# Reading a nanobody interface through its side chains

A glutamate in one of the target's loops marks this site, offering a negative charge beside a short helix that carries a tyrosine and a valine. The target is a protein from uncultured bacterium extrachromosomal DNA RGI00923, and the binder is a 113-residue nanobody. All structures and binding outcomes here come from computation, not from experiment.

Target sequence: MIFLYYLSHEIYVNTQNSILCDKIYYLNKIMNGVDLFYAIELPQKFGAEHPLGSVMGRAKYSEGFFFYQGCTVGGTVGKNAKIYYPVLGENVQMFANSSILGRCKVGDNVKIGAGALVKNEDIPSDSIVFGQSPNLIIKHIK

Starting nanobody: DVQLVESGGGLVQPGGSLRLSCAASESVDEFYSMAWYRQGPGEQRELVAVITPLDRLNYADSVKGRFTISRDNAKNMVYLLMSNLRPEDTAVYYCNRLGESPWGQGTQVTVSS

Computed backbone of the complex, before any changes:
């Protein structure tokens, strides 16, 4: 999973050979059941556990990013048909079937609890998050 | 919907330097790989330099060690610092999101004695 993403990303950045990048991207989807598009930039050190059904869309990712199965990161359409994308701090962990969508500024050392939906809402650093926007339960952790 | 405007081109002698600028109409370079391309007379457009959202850099072999891409997200600017310019660097230079269209007008760089 991780190797095929990096291979497609490096080819994209170095050569613009989109046909080859598309093939590697689709191979990763059929082999591993993940959607890691080659134009997004995941950090050098990221991880996943059981990542089946996860979609990592356009966002700013940072070092230590980690995700489980069924996770989604992506943009939302906001005012004036503008698309807003998440900004993730360092050491963000997404537990099973959690989502980060749209205009979200997520701080460092944040855990997105299983099944949680964060949409167009900021999360402070050193937090664990439960529930669904706009009714999130945000707890401080250290 | 994002507009990208290139500037800073001109006539320069071999061995000279120029800094190209790319102004974006809104803050989009934070989420996209940004690139400089060039197109010489009768040539196809080629990738020159890339800067990624995490500030990883990549250069074409022909310009490696001579050109430097950078950006300022606060100002929505992408730069290409060109040094030790050669006649073969003569081209129209374009800025864009990596792999995307449409293209702007570009900025002409001419390296000549």
């Amino acid at each position: 999973m991780i190797f095929l993403y990096y291979l497609s990303h490096e080819i994209y950045v170095n050569t613009q050979n989109s046909i080859l990048c598309d093939k590697i991207y689709y191979l990763n989807k059929i082999m591993n059941g993940v959607d890691l598009f080659y134009a997004i930039e995941l950090p050098q050190k990221f991880g996943a556990e059981h990542p089946l059904g996860s979609v990592m869309g356009r966002a700013k990712y940072s070092e230590g990013f980690f995700f489980y199965q069924g996770c989604t990161v992506g943009g939302t359409v906001g005012k004036n048909a503008k698309i807003y994308y998440p900004v993730l701090g360092e050491n963000v962990q997404m537990f099973a079937n959690s989502s980060i969508l749209g205009r979200c500024k997520v701080g460092d050392n944040v855990k997105i609890g299983a099944g949680a939906l964060v949409k167009n809402e900021d999360i402070p650093s050193d937090s664990i998050v439960f529930g669904q926007s706009p009714n999130l339960i945000i707890k401080h952790i250290k | 919907d994002v507009q990208l405007v290139e500037s800073g081109g001109g006539l320069v002698q071999p061995g000279g330097s120029l800094r190209l600028s790319c102004a974006a109409s809104e803050s989009v370079d934070e989420f996209y790989s940004m690139a400089w391309y060039r197109q010489g007379p009768g040539e196809q457009r080629e990738l020159v330099a890339v800067i990624t959202p995490l500030d990883r850099l990549n250069y074409a072999d022909s310009v490696k060690g001579r050109f430097t891409i950078s950006r300022d997200n606060a100002k929505n600017m992408v730069y290409l610092l060109m040094s030790n310019l050669r006649p073969e660097d003569t081209a129209v230079y374009y800025c864009n999101r990596l792999g995307e269209s449409p293209w702007g007008q570009g900025t002409q760089v001419t390296v000549s004695s």

Numbering runs sequentially along each chain, without an antibody scheme. At the start, the binder's CDR2 meets that glutamate, E41, while CDR3 lies against the helix at Y12 and V13. In CDR1, F31 rests on the target's R58, A59, K60, Y85 and V87. Each candidate makes one swap in the parent sequence, meaning the best design so far.

## What does T52V do in CDR2?

T52V brings a large predicted loss, and the parent sequence stays. The binder's T52 sits against the target's V13 and E41 and hydrogen-bonds to E41. Valine has a similar shape but no hydroxyl, and this candidate cannot be placed reliably on the target. The missing hydrogen bond is a likely cause.

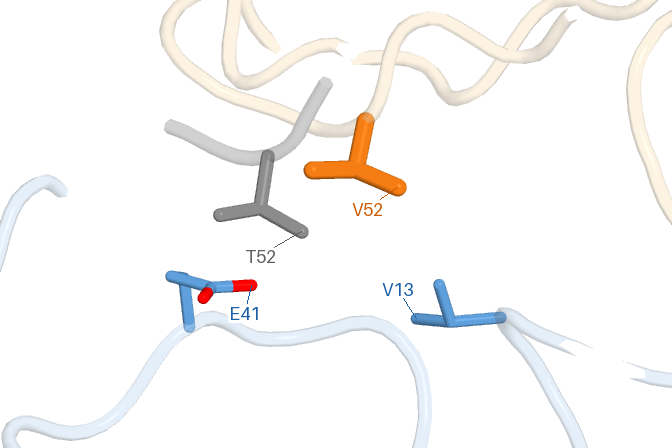
T52V near the target's V13 and E41, with the old side chain gray, the new one orange and target residues blue. The close-ups each come from a single predicted structure, whose polar contacts are dashed; only those that persist from model to model count as bonds in the text.

## How does V28I fare in CDR1?

V28I ranks about level with the parent sequence and is not kept. Neither valine nor the larger isoleucine touches the target consistently, so the added carbon has no evident partner. Elsewhere, the binder's V50 loses contact with the target's V13.

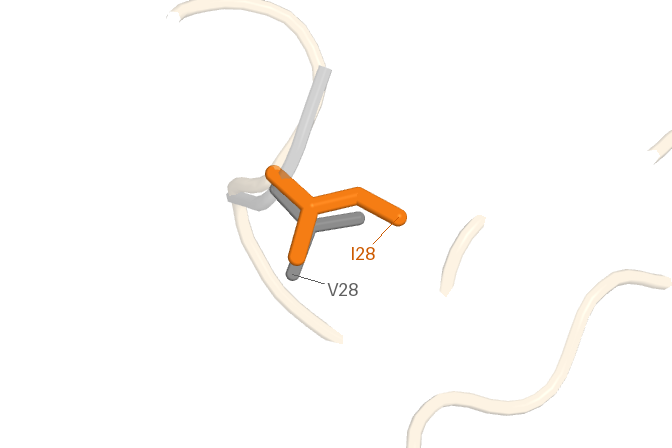
V28I, with no target residue near enough to draw.

## What follows from the charge reversal E26R?

The predicted effect of E26R is neutral, so the parent sequence stands. The binder's E26, in CDR1, forms a salt bridge with the target's K82, whereas arginine finds no lasting partner. The binder's L54 also slips off the target's P43. The salt bridge apparently contributes little.

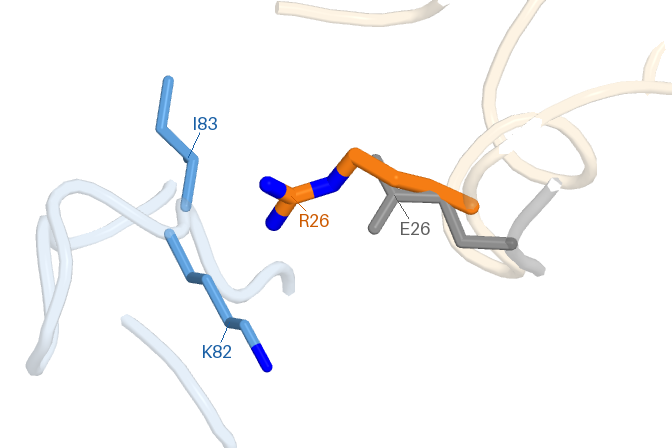
E26R beside the target's K82 and I83.

## What happens with L98W in CDR3?

L98W is predicted to weaken binding severely and is dropped. The binder's L98 nestles among the target's Y12, V13 and Q16, with a backbone hydrogen bond to Y12. With tryptophan, no dependable binding arrangement emerges. Its rigid double ring may be too bulky for this spot at the end of the helix.

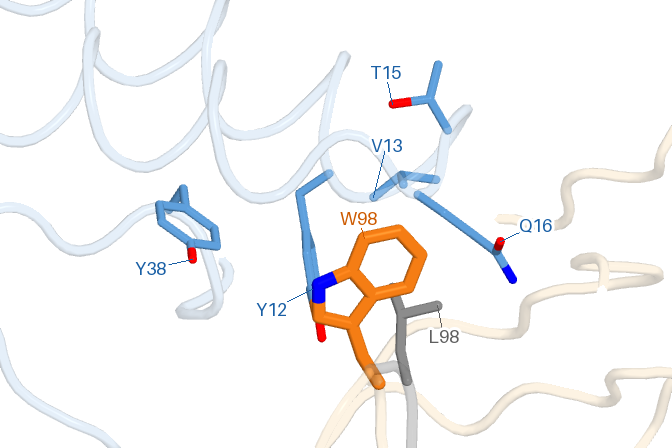
L98W among the target's Y12, V13, T15, Q16 and Y38.

## How does L54Y affect the CDR2 loop?

L54Y ranks far worse, leaving the parent sequence in place. The binder's L54 lies against the target's E41 and P43 and hydrogen-bonds to E41 through its backbone. The tyrosine candidate's position on the target is uncertain, so its contacts cannot be read. A broad, stiff ring may fit this loop poorly.

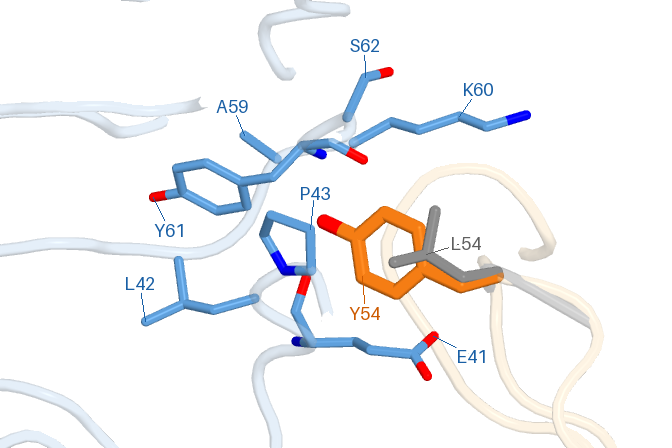
L54Y laid onto the earlier design's pose, with the target's E41, L42, P43, A59, K60, Y61 and S62.

## What does L54R change at the same position?

L54R gives a predicted gain and becomes the parent sequence. Arginine keeps leucine's contacts with the target's E41 and P43, then adds a hydrogen bond to the Y61 backbone and a salt bridge with E63. Its long stem probably stands in for leucine while its charged tip reaches new partners.

Elsewhere, the binder's E30 pairs with the target's K60. The bridge from E26 to the target's K82 disappears, as does the packing of the binder's V50 and N58 on the target's V13 and N14.

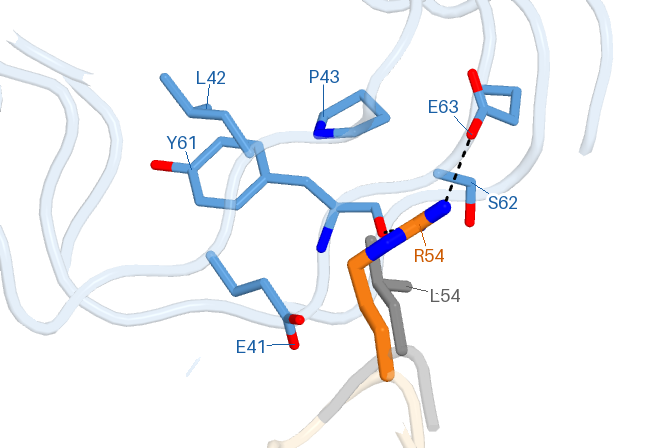
L54R with the target's E41, L42, P43, Y61, S62 and E63.

## What comes of V28A in CDR1?

V28A is predicted to boost binding and is carried forward with R54. In the parent sequence, V28 only grazes the target's K82, I83 and Y85, and alanine makes no regular contact. Local contacts therefore do not explain the result. The smaller residue may let the binder settle differently, since its N58 returns to the target's N14 and its E100 forms a salt bridge with the target's R58.

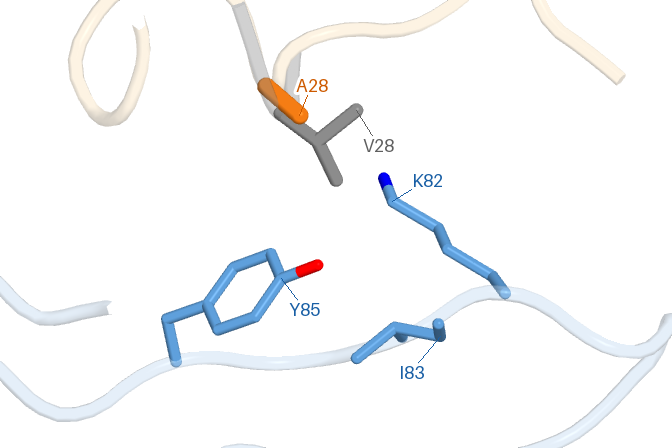
V28A near the target's K82, I83 and Y85.

## How does L98F sit in CDR3?

The predicted effect of L98F is negative, and leucine stays. Phenylalanine retains leucine's packing and backbone hydrogen bonds with the target's Y12 and Q16, and also touches V13. However, the binder's N58 leaves the target's N14 and hydrogen-bonds to the V13 backbone. The ring may shift how the binder sits along the helix.

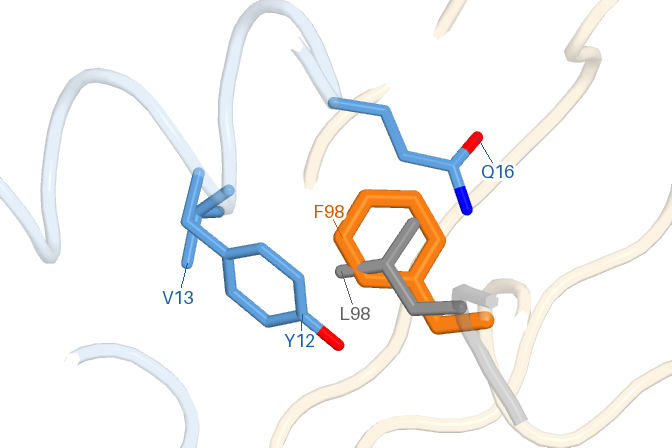
L98F against the target's Y12, V13 and Q16.

## What does the hydroxyl-bearing ring of L98Y do?

L98Y also ranks worse than the parent sequence and is set aside. Tyrosine hydrogen-bonds to the backbone of the target's Y12 and T15, but gives up leucine's contacts with Q16. Again the binder's N58 trades its hydrogen bond to the target's N14 for one to V13. With tryptophan and phenylalanine, this suggests that aromatic rings suit position 98 poorly.

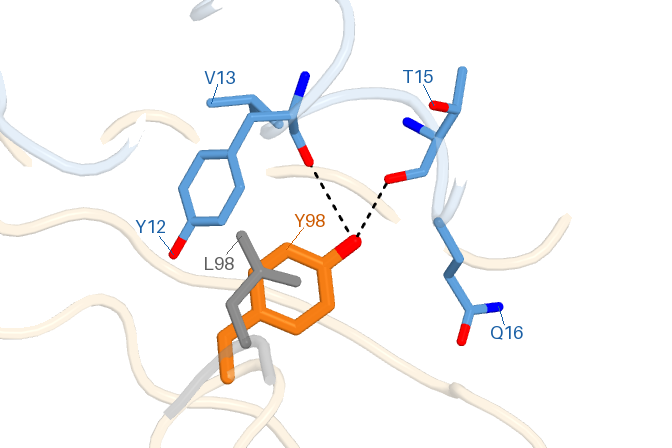
L98Y with the target's Y12, V13, T15 and Q16.

## What is the effect of R54K in CDR2?

R54K is predicted to diminish binding sharply, so arginine remains. Lysine preserves the charge, yet the modelled complex is too uncertain to interpret. Arginine's longer side chain and branched tip can reach the target's Y61 backbone and E63 together, which lysine may not manage. Positive charge alone seems insufficient here.

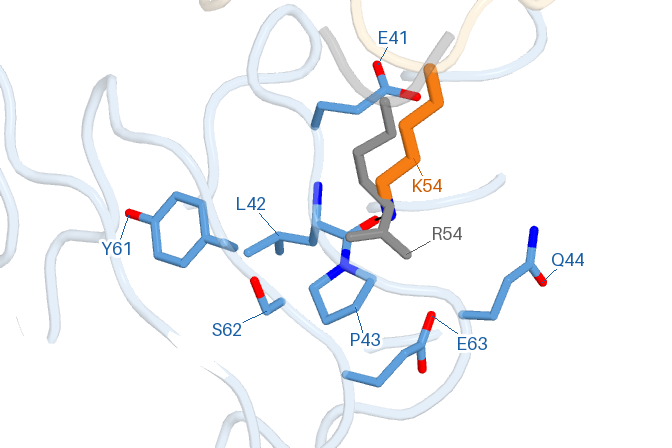
R54K with the target's E41, L42, P43, Q44, Y61, S62 and E63.

## What happens in CDR3 with R97L?

A large predicted loss follows R97L, and it is discarded. Both arginine and leucine merely brush the target's Y12, and the only contact lost is between the binder's P53 and the target's E41. That hardly explains so large a drop. R97 might support the binder's own loop shape or a favorable overall charge.

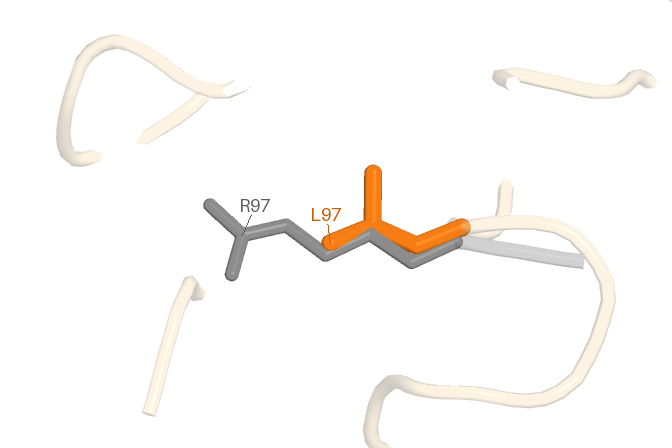
R97L, with no target residue close enough to be shown.

## How does R56S play out in CDR2?

R56S ranks much worse and is not adopted. The binder's R56 forms a salt bridge with the target's E10, while the short, neutral serine scarcely reaches E41. The binder's T52, N58 and E100 also lose contacts with the target's V13, N14 and R58, respectively, although L98 picks up V13. This acidic patch seems to favor a long, positive side chain.

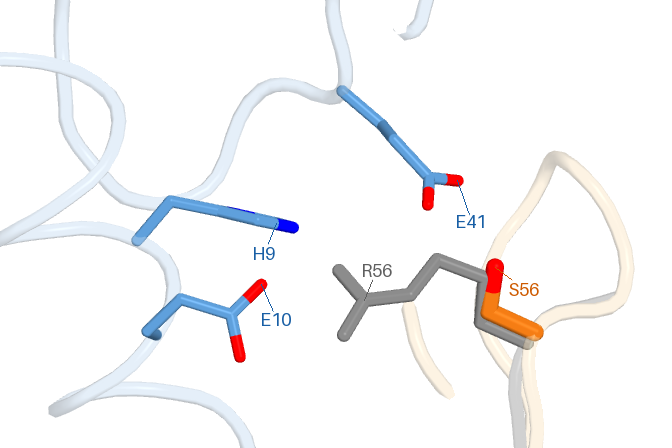
R56S near the target's H9, E10 and E41.

## What does L98K bring to CDR3?

L98K is predicted to strengthen binding, and it joins A28 and R54 in the parent sequence. Lysine keeps leucine's packing and backbone hydrogen bond with the target's Y12. It lets go of Q16, but touches V13 and hydrogen-bonds to the backbone of Y12 and T15. In the binder's framework, L47 now meets the target's Q16, while Y37 loses its hydrogen bond to that residue.

Tyrosine reached the same backbone groups, so those bonds alone cannot account for the result. Lysine's slim, flexible chain and positive tip probably suit the helix end, where backbone carbonyls tend to be exposed.

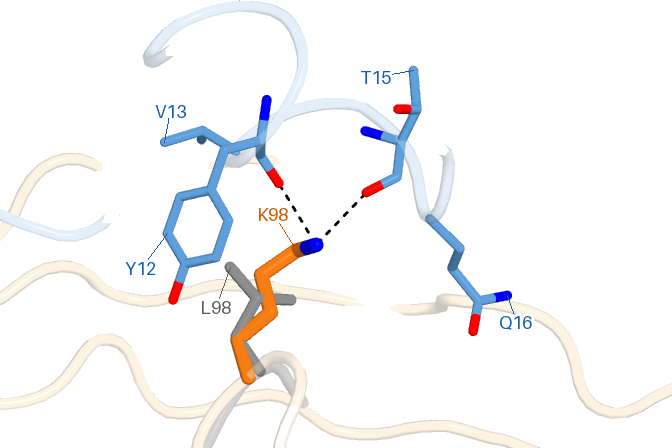
L98K beside the target's Y12, V13, T15 and Q16.

## What does a negative charge do in N58E?

N58E leaves predicted binding about unchanged, so asparagine is retained. The binder's N58, in CDR2, touches and hydrogen-bonds to the target's N14, whereas glutamate leans on V13. Either the new contact compensates or the bond to N14 matters little.

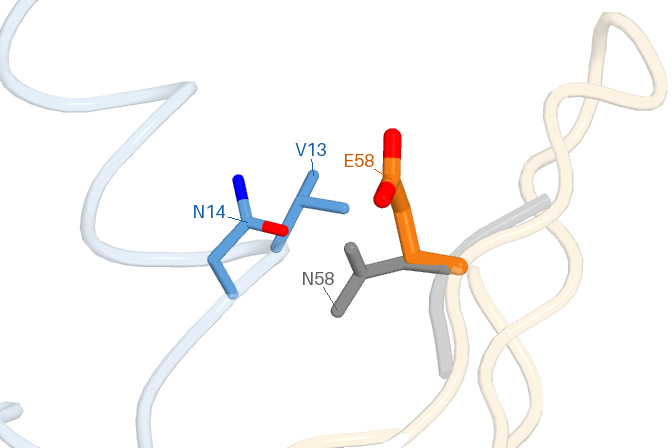
N58E next to the target's V13 and N14.

## How does T52V behave alongside A28, R54 and K98?

Here T52V has a negative predicted effect, and threonine stays. This time valine can be placed, and it still rests against the target's V13 and E41. But threonine's hydrogen bond to E41 is gone, along with the one from the binder's R54 backbone. Both valine candidates thus point to the hydroxyl as an anchor for CDR2.

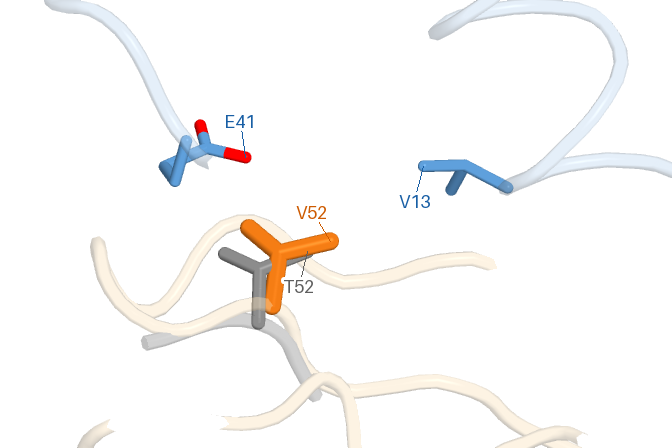
T52V with the target's V13 and E41.

## Which design comes out ahead?

The best design is V28A+L54R+L98K. It ranks far better than the starting nanobody, and its interface is predicted with confidence.

Final nanobody: DVQLVESGGGLVQPGGSLRLSCAASESADEFYSMAWYRQGPGEQRELVAVITPRDRLNYADSVKGRFTISRDNAKNMVYLLMSNLRPEDTAVYYCNRKGESPWGQGTQVTVSS

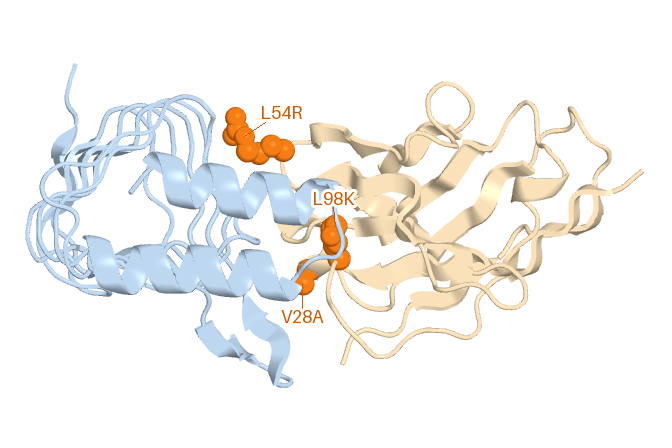
The whole final complex, with the target pale blue, the binder pale orange and side chains that differ from the start as orange spheres.

## What does this target want from a binder?

The predictions favor a CDR2 that complements the target's acidic residues: threonine at 52 to hydrogen-bond with E41, arginine at 54 to reach the Y61 backbone and E63, and arginine at 56 to pair with E10. In CDR3 they favor lysine at 98, against the target's Y12, V13 and T15. Alanine at 28 and arginine at 97 are also preferred, for reasons the contacts leave unclear.

The binder's F31 and Y32 supply aromatic packing around the target's R58 and Y85, though neither is varied here. Binder positions 26 and 58 tolerate the swaps tried. The predictions argue against aromatic rings at 98, tyrosine or lysine at 54, valine at 52, serine at 56 and leucine at 97.